Changing a nanobody against a TfoX N-terminal domain-containing protein

The target is a TfoX N-terminal domain-containing protein from Pseudomonadota.

Target sequence: MAYDEELSDRLQVELEGIMGISEKRMMGGLCFFLDGNMLAGAHRIKSEEPRFMFRVGKDNEAEALGREGAEIVELGGRRMGGLVFVAAEVCDQVALREWISLSMSFVAGLPAKELKG

Starting nanobody, numbered sequentially along the chain: QLQLQESGPGLVKPSETLSLTCTVSGGSISEAYFAWGWIRQPPGKGLEWIGHIDSEEDTNYNPSLENRVTISVDTSKNQFSLKLSSVTAADTAVYYCARLVDFDFDPPPILVRGQGTLVTVSS

Structure prediction before any mutation:
Amino acid sequence: MAYDEELSDRLQVELEGIMGISEKRMMGGLCFFLDGNMLAGAHRIKSEEPRFMFRVGKDNEAEALGREGAEIVELGGRRMGGLVFVAAEVCDQVALREWISLSMSFVAGLPAKELKG
Amino acid sequence: QLQLQESGPGLVKPSETLSLTCTVSGGSISEAYFAWGWIRQPPGKGLEWIGHIDSEEDTNYNPSLENRVTISVDTSKNQFSLKLSSVTAADTAVYYCARLVDFDFDPPPILVRGQGTLVTVSS
């Protein structure tokens, strides 16, 4: 399973220096975690355009879906509340920082947990 | 459309190893975003998570069972399996295999569940 190295590098640069950041290959890409909770990811699935994934939380869905290029993650016909894909082509450096900020507003409030797998 | 089918012995003797296989059809076990797991329901009780394995073959087990559980994949047969060692009567249950979301939930959400197979632990 492949992930987009360019997108993951962009995320890594923006997350540099933040305590508690770790990474793991999962969900068809490379995902970044804050204190063991998934925060954001860089994804490229065979035959699809590259995308970021952000965990924004259910309360932030309306705000997230109002931004350009966002859509709710849907896996196996199941809507994944609080998770969005964002098209990389519309996500410049400013947009990326705003997405990370939105994800942090939710994820930083979660209890720390051990990263599984 | 994805289907899951459990197979294995319905009767296991105490202290032996319970061994089940789940055959996946209508989809690939190697597909991203998904994990594959085992769940059981003892008679008259609720569902209990046993554990799961993701597409990178990383495993996560229920801490109460982790010393006795092994979950593995056989990609050539599109199957995954459960081995539960040192069984007792408390391990009598309907066992289900399942396709799960490979995400940071505890337990991960169930997308598709098999029909279940009763395993009885008895002398």
């Amino acid at each position: 399973m492949a992930y987009d190295e360019e997108l993951s590098d962009r995320l890594q640069v923006e997350l540099e220096g933040i305590m508690g950041i770790s990474e793991k290959r999962m969900m068809g890409g490379l995902c970044f975690f804050l204190d063991g909770n998934m925060l954001a990811g860089a994804h490229r699935i065979k035959s699809e355009e590259p995308r970021f994934m952000f965990r924004v939380g259910k309360d932030n869905e309306a705000e997230a879906l109002g931004r350009e290029g966002a859509e709710i993650v849907e896996l196996g016909g199941r809507r994944m509340g609080g998770l969005v894909f964002v098209a990389a082509e519309v996500c410049d450096q400013v947009a990326l920082r705003e997405w990370i900020s939105l994800s942090m507003s939710f994820v930083a409030g979660l209890p720390a947990k051990e990263l599984k797998g | 459309q994805l289907q899951l089918q459990e197979s294995g012995p319905g009767l296991v003797k105490p202290s032996e190893t319970l061994s089940l296989t789940c055959t996946v059809s209508g989809g690939s076990i190697s597909e991203a975003y998904f994990a594959w797991g085992w769940i059981r329901q003892p008679p008259g009780k609720g569902l209990e998570w046993i554990g799961h394995i993701d597409s990178e073959e990383d495993t996560n087990y229920n801490p109460s069972l982790e010393n006795r559980v092994t979950i593995s994949v056989d990609t050539s047969k599109n199957q995954f399996s459960l081995k539960l060692s040192s069984v007792t009567a408390a391990d009598t249950a309907v066992y289900y295999c399942a396709r799960l979301v490979d995400f940071d939930f505890d337990p991960p959400p169930i997308l598709v569940r098999g029909q279940g197979t009763l395993v009885t632990v008895s002398s």

All structures here, and all verdicts on whether binding strengthens, weakens or holds, are computed rather than measured.

What does Phe103Ile + Leu111Met, in the binder's CDR3 loop, do to the starting design? The pair is predicted to be damaging. An aromatic ring gives way to a smaller branched side chain, and a leucine to a more flexible methionine. Neither design can be placed reliably on the target, so contacts offer no explanation. The start remains the reference, the best design so far.

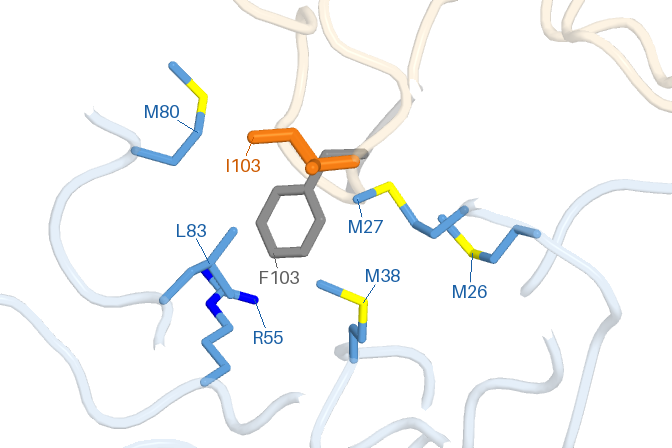
Phe103Ile is shown with target Met27, Met38, Met80 and Leu83, with the old side chain gray, the new one orange and target residues blue. Only one of the repeated predictions is pictured each time, with dashes for its possible hydrogen bonds; some don't hold up in repeat predictions, and the text doesn't count them.

How does Phe34His + Leu111Phe fare? This candidate is also predicted to be damaging and is dropped. It makes a CDR1 ring more polar and adds aromatic bulk to CDR3. With no dependable model of either complex, neither change can be singled out.

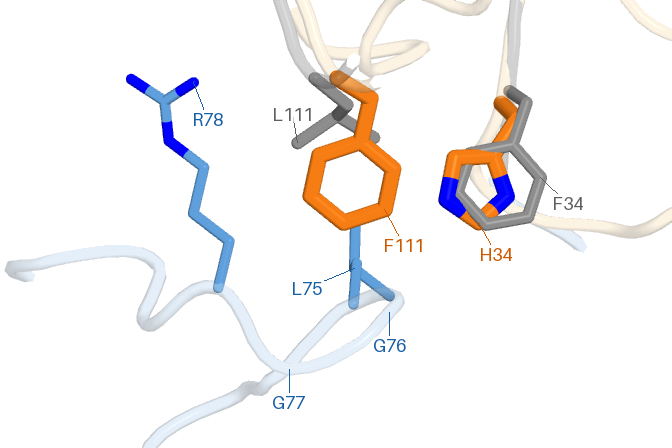
Phe34His + Leu111Phe is shown with target Leu75, Gly76, Gly77 and Arg78.

What happens with Tyr33Thr + Asp104Asn + Leu111Ala? The prediction is that the trio is damaging, so the reference stays. CDR1 loses a ring, while CDR3 loses a negative charge and some hydrophobic surface. The binder's position is still too uncertain to say which loss matters.

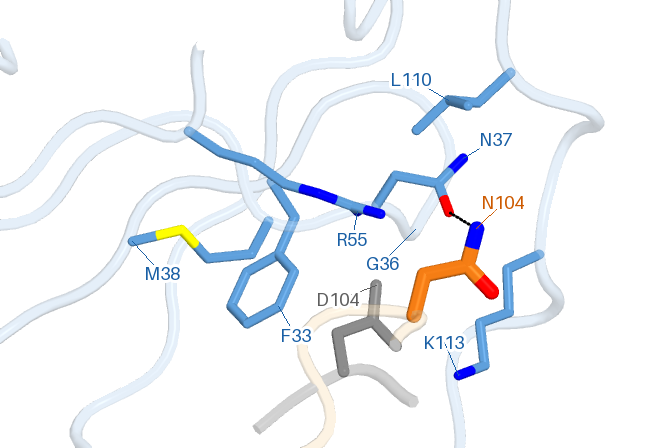
Asp104Asn appears with target Met38, Arg55 and Lys113.

Does Ala32Ser + Asp58Pro + Phe103Leu, one change in each CDR, help or hurt? It is predicted to be damaging and is set aside. Serine adds a hydroxyl, proline removes a charge and restricts the backbone, and leucine replaces a ring. Again there are no trustworthy contacts to interpret.

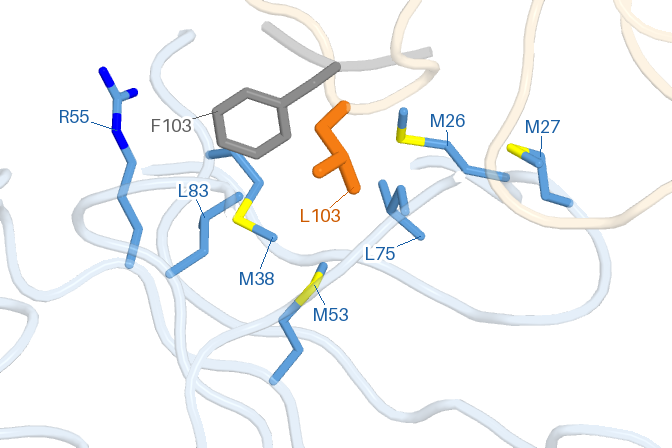
Phe103Leu appears with target Met27, Met38, Met53 and Leu83.

What comes of Glu56Asp + Pro109Asp? The pair is predicted to be advantageous and becomes the reference. The binder now takes up a credible position, with its CDR2 Asp56 lying against target Arg25 and forming a salt bridge to it. Its CDR3 Asp109 only grazes target Arg78 and Met80. The shorter acid may suit target Arg25, but removing proline could also free CDR3 to settle, so the credit cannot be divided.

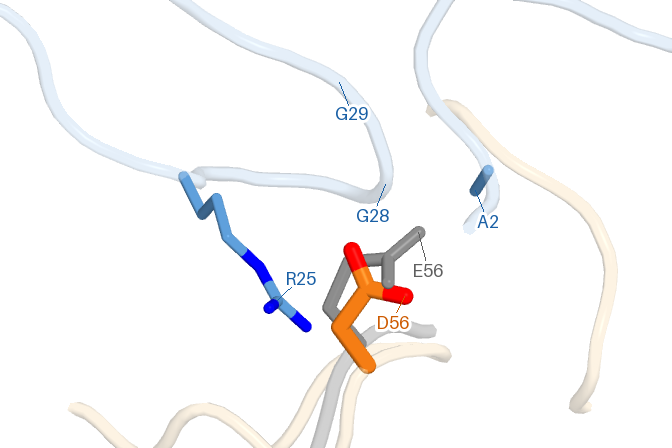
Glu56Asp is shown with target Arg25, Gly28 and Gly29, with the old binder laid onto the new pose.

How does Val101Thr in CDR3 compare? It is predicted to be damaging, and valine stays. Binder Val101 rests against target Leu75 and Met80, whereas the threonine candidate has no well-defined placement. The two side chains have nearly the same shape, which suggests that a hydroxyl in place of a methyl is unwelcome on this greasy patch.

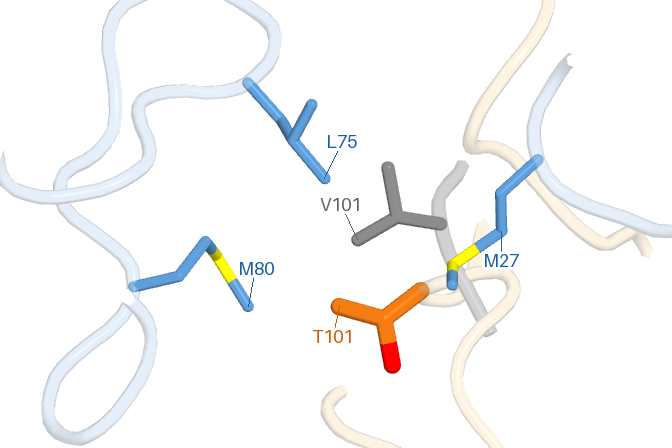
Val101Thr is shown with target Met27, Leu75 and Met80.

What is the effect of Ala35Phe in CDR1? This change is predicted to be advantageous and is carried forward. Alanine reaches only target Met27, while the ring meets both Met26 and Met27. Flexible methionine side chains fit well against aromatic rings, a plausible source of the gain. Elsewhere, binder Asp56 gains a hydrogen bond to the backbone of target Gly28, and binder Asp58 and Asp102 gain salt bridges to target Lys24 and Lys116, respectively. Binder Ala32 leaves target Gly28, and binder Asp104 leaves target Met26.

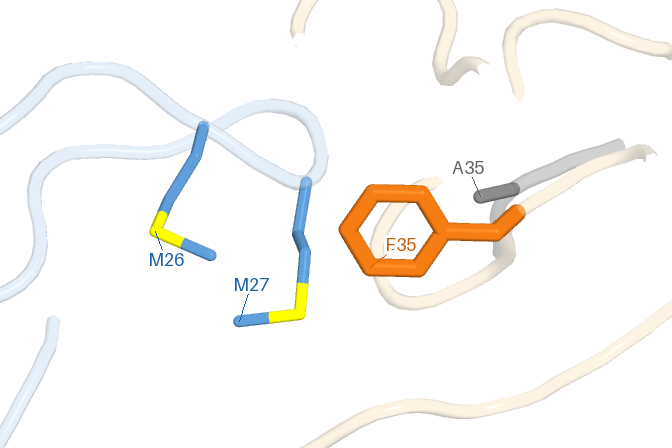
Ala35Phe is drawn with target Met26 and Met27.

What about Phe35Leu + Ile110Lys? The pair is predicted to be severely damaging and is discarded. In the reference, binder Phe35 covers target Met26 and Met27, and the backbone of CDR3 Ile110 hydrogen-bonds to target Arg78. The candidate cannot be placed with confidence. Losing the ring, bringing a positive charge near that arginine, or both could be responsible.

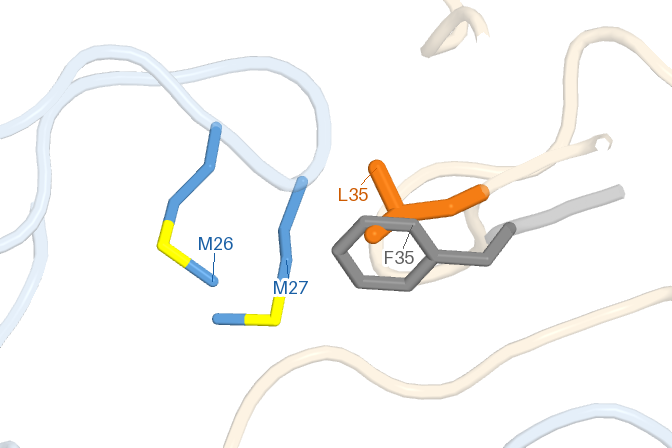
Phe35Leu is drawn with target Met26 and Met27.

How does the reference respond to Asp104Gly in CDR3? Here the change is predicted to be strongly damaging, so it is not adopted. Binder Asp104 forms salt bridges with target Arg55 and Lys113, touches target Met38 and hydrogen-bonds to that residue's backbone. Its own backbone also bonds to target Lys113. With glycine the modelled complex becomes uncertain, suggesting that this reference depends on the side chain's polar network.

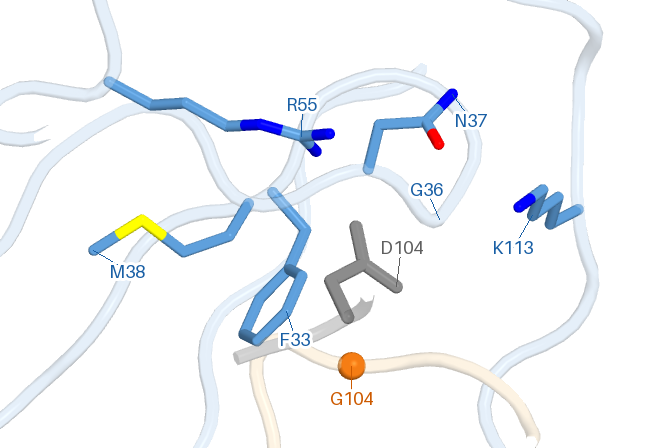
Asp104Gly appears with target Met38, Arg55 and Lys113.

What does Ser55Ala do in CDR2? It is predicted to be tolerated, with essentially no difference, and the reference is unchanged. Serine's hydrogen bond to target Arg44 disappears, and alanine makes no lasting contact. Binder Asp109 gains packing against target Arg78, while binder Asp102 loses its salt bridge to target Lys116. The hydroxyl appears dispensable, perhaps because water can satisfy the arginine about as well.

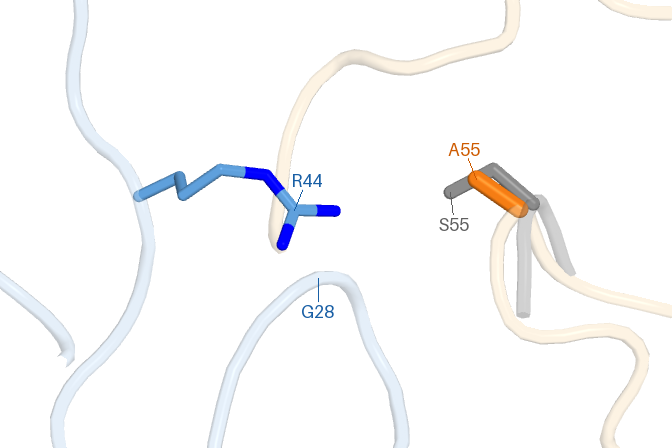
Ser55Ala appears with target Gly28 and Arg44.

Where does Ile29Val + Ser55Ala + Asp109Ile lead? The combination is predicted to be advantageous, and all three changes enter the reference. Binder position 109 trades a salt bridge with target Arg78 for nonpolar contact with Arg78 and Met80. CDR1 position 29 has no persistent target contact before or after, and binder position 55 again gives up target Arg44. Binder Asp56 gains a hydrogen bond to the backbone of target Gly29, while binder Asn60 parts from target Lys116. Since Ser55Ala alone is neutral, isoleucine lying along methionine and arginine's hydrocarbon stem is a reasonable explanation, though an indirect effect of Ile29Val cannot be excluded.

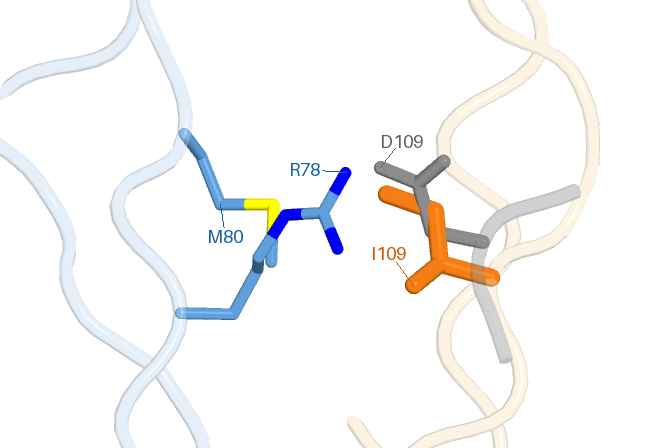
Asp109Ile is shown with target Arg78 and Met80.

What follows from Asp54Ile in CDR2? The change is predicted to be very damaging, and aspartate is retained. Binder Asp54 sits against target Met26 and Met27 and hydrogen-bonds to the Met27 backbone. Isoleucine still touches Met27 but cannot make that bond. Binder Asp56 also loses contacts with target Arg25, Met26 and Gly28. New contacts from binder Tyr33 to target Met53, and from binder Asp104 to target Met38 and Arg55, evidently do not compensate. The small polar side chain probably holds CDR2 in place.

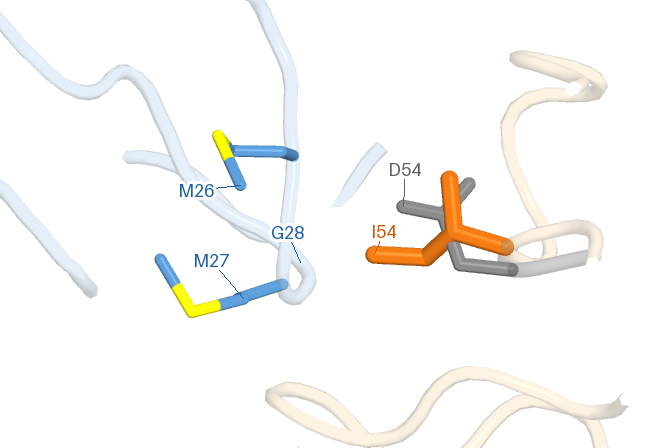
Asp54Ile is shown with target Met26, Met27 and Gly28.

What does Asp104Gly do on the present reference? This time it is predicted to be advantageous, and it is kept. In this reference, binder Asp104 engages only target Lys113, through a salt bridge and a backbone hydrogen bond, and glycine preserves the backbone bond. With the links to target Met38 and Arg55 already absent, there seems to be less to lose. The contacts do not explain the gain itself, although glycine may let the loop relax. The same change can thus have opposite effects in different backgrounds.

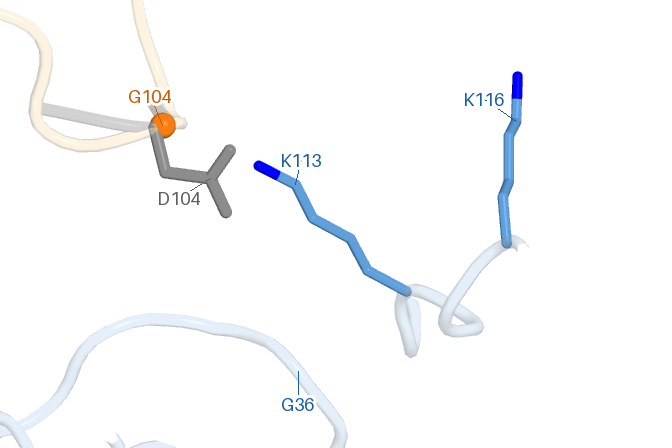
Asp104Gly is drawn with target Gly36, Lys113 and Lys116.

How does Asp54Tyr fare? It is predicted to be severely damaging and is dropped. Tyrosine still hydrogen-bonds to the backbone of target Met27, but lies against Met27 and Gly28 instead of Met26 and Met27, and the binder shifts. Binder Tyr33 loses its backbone bond to target Met27, and binder Asp56 comes away from target Arg25 and Met26. Meanwhile binder Ala32 meets target Ile45, and binder Tyr33 settles against target Met27 and Met53. Taken with the isoleucine result, this suggests that position 54 needs compactness as well as hydrogen bonding.

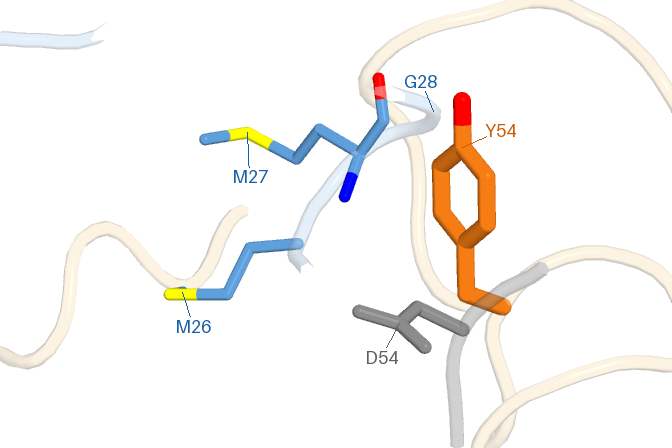
Asp54Tyr is drawn with target Met26, Met27 and Gly28.

What is the result of Phe34Ile in CDR1? The prediction is that it is highly damaging, so phenylalanine stays. The ring leans on target Leu75, and without it no reliable arrangement of the complex emerges. Hydrophobic character alone seems insufficient, perhaps because the ring also supports the loop's shape.

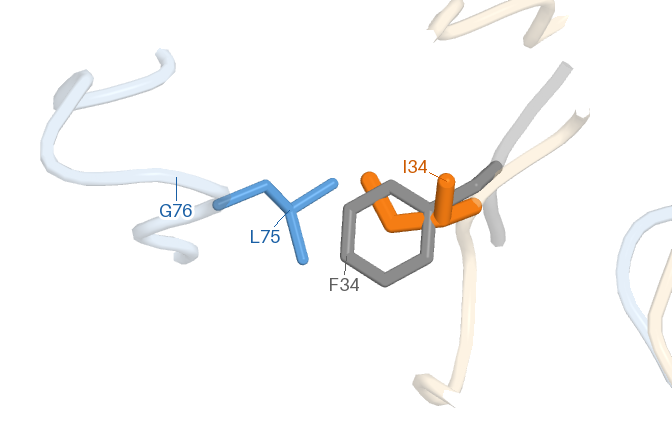
Phe34Ile appears with target Leu75 and Gly76.

Does Tyr33Phe in CDR1 help or hurt? Removing this one hydroxyl is predicted to be strongly damaging, and tyrosine is retained. Both residues make a backbone-to-backbone hydrogen bond with target Met27 and nestle among target His43, Ile45, Leu75 and Phe85. The only loss seen is the packing of binder Asp54 against target Met27, so the contacts do not readily account for so large an effect.

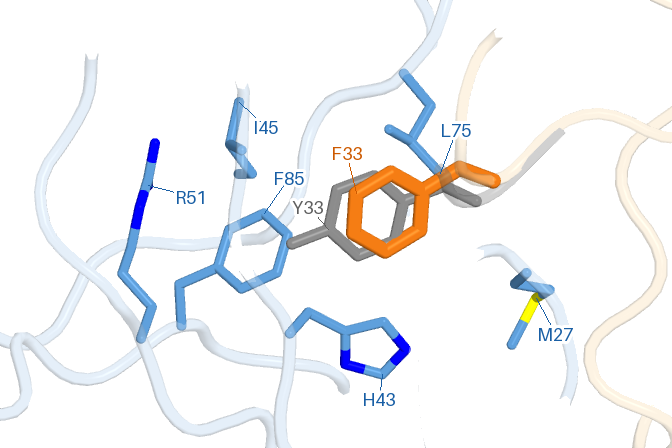
Tyr33Phe appears with target Met27, His43, Ile45, Leu75 and Phe85.

The best design overall carries Ile29Val + Ala35Phe + Ser55Ala + Glu56Asp + Asp104Gly + Pro109Ile. Together these changes are predicted to be highly advantageous over the start, with moderate confidence in the modelled interface.

Final nanobody: QLQLQESGPGLVKPSETLSLTCTVSGGSVSEAYFFWGWIRQPPGKGLEWIGHIDADEDTNYNPSLENRVTISVDTSKNQFSLKLSSVTAADTAVYYCARLVDFGFDPPIILVRGQGTLVTVSS

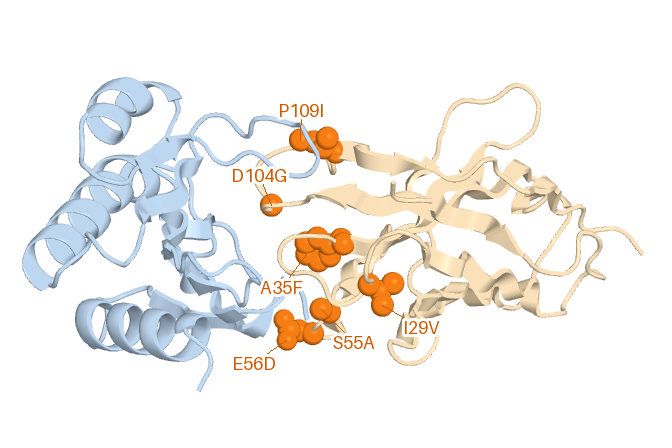
The whole final complex is shown with the target pale blue, the binder pale orange and the side chains that differ from the start as orange spheres.

The predictions favor a binder that covers this target's methionine-rich surface with aromatic and other hydrophobic side chains. In CDR1, that means Tyr33 against target His43, Ile45, Leu75 and Phe85, Phe34 on target Leu75, and Phe35 on target Met27. In CDR3, Val101 meets target Leu75 and Met80, while binder Phe103 lies among target Met27, Met38, Met53, Leu75, Met80 and Leu83. Binder Phe105 extends the cover to target Arg55 and Leu83, binder Ile109 to target Met80, and binder Leu111 to target Arg78, although among these CDR3 residues only Val101 is tested alone.

The predictions also favor short acids in CDR2, with binder Asp54 bonding to the backbone of target Met27, binder Asp56 beside target Arg25 and Gly28, and binder Asp58 paired with target Lys24. Binder position 55 needs no hydroxyl, and glycine at 104 is favored only in the background where aspartate no longer engages target Met38 and Arg55. The changes to avoid in the binder are larger, greasier residues at 54, added polarity at 101, loss of the hydroxyl at 33, and loss of the rings at 34 and 35.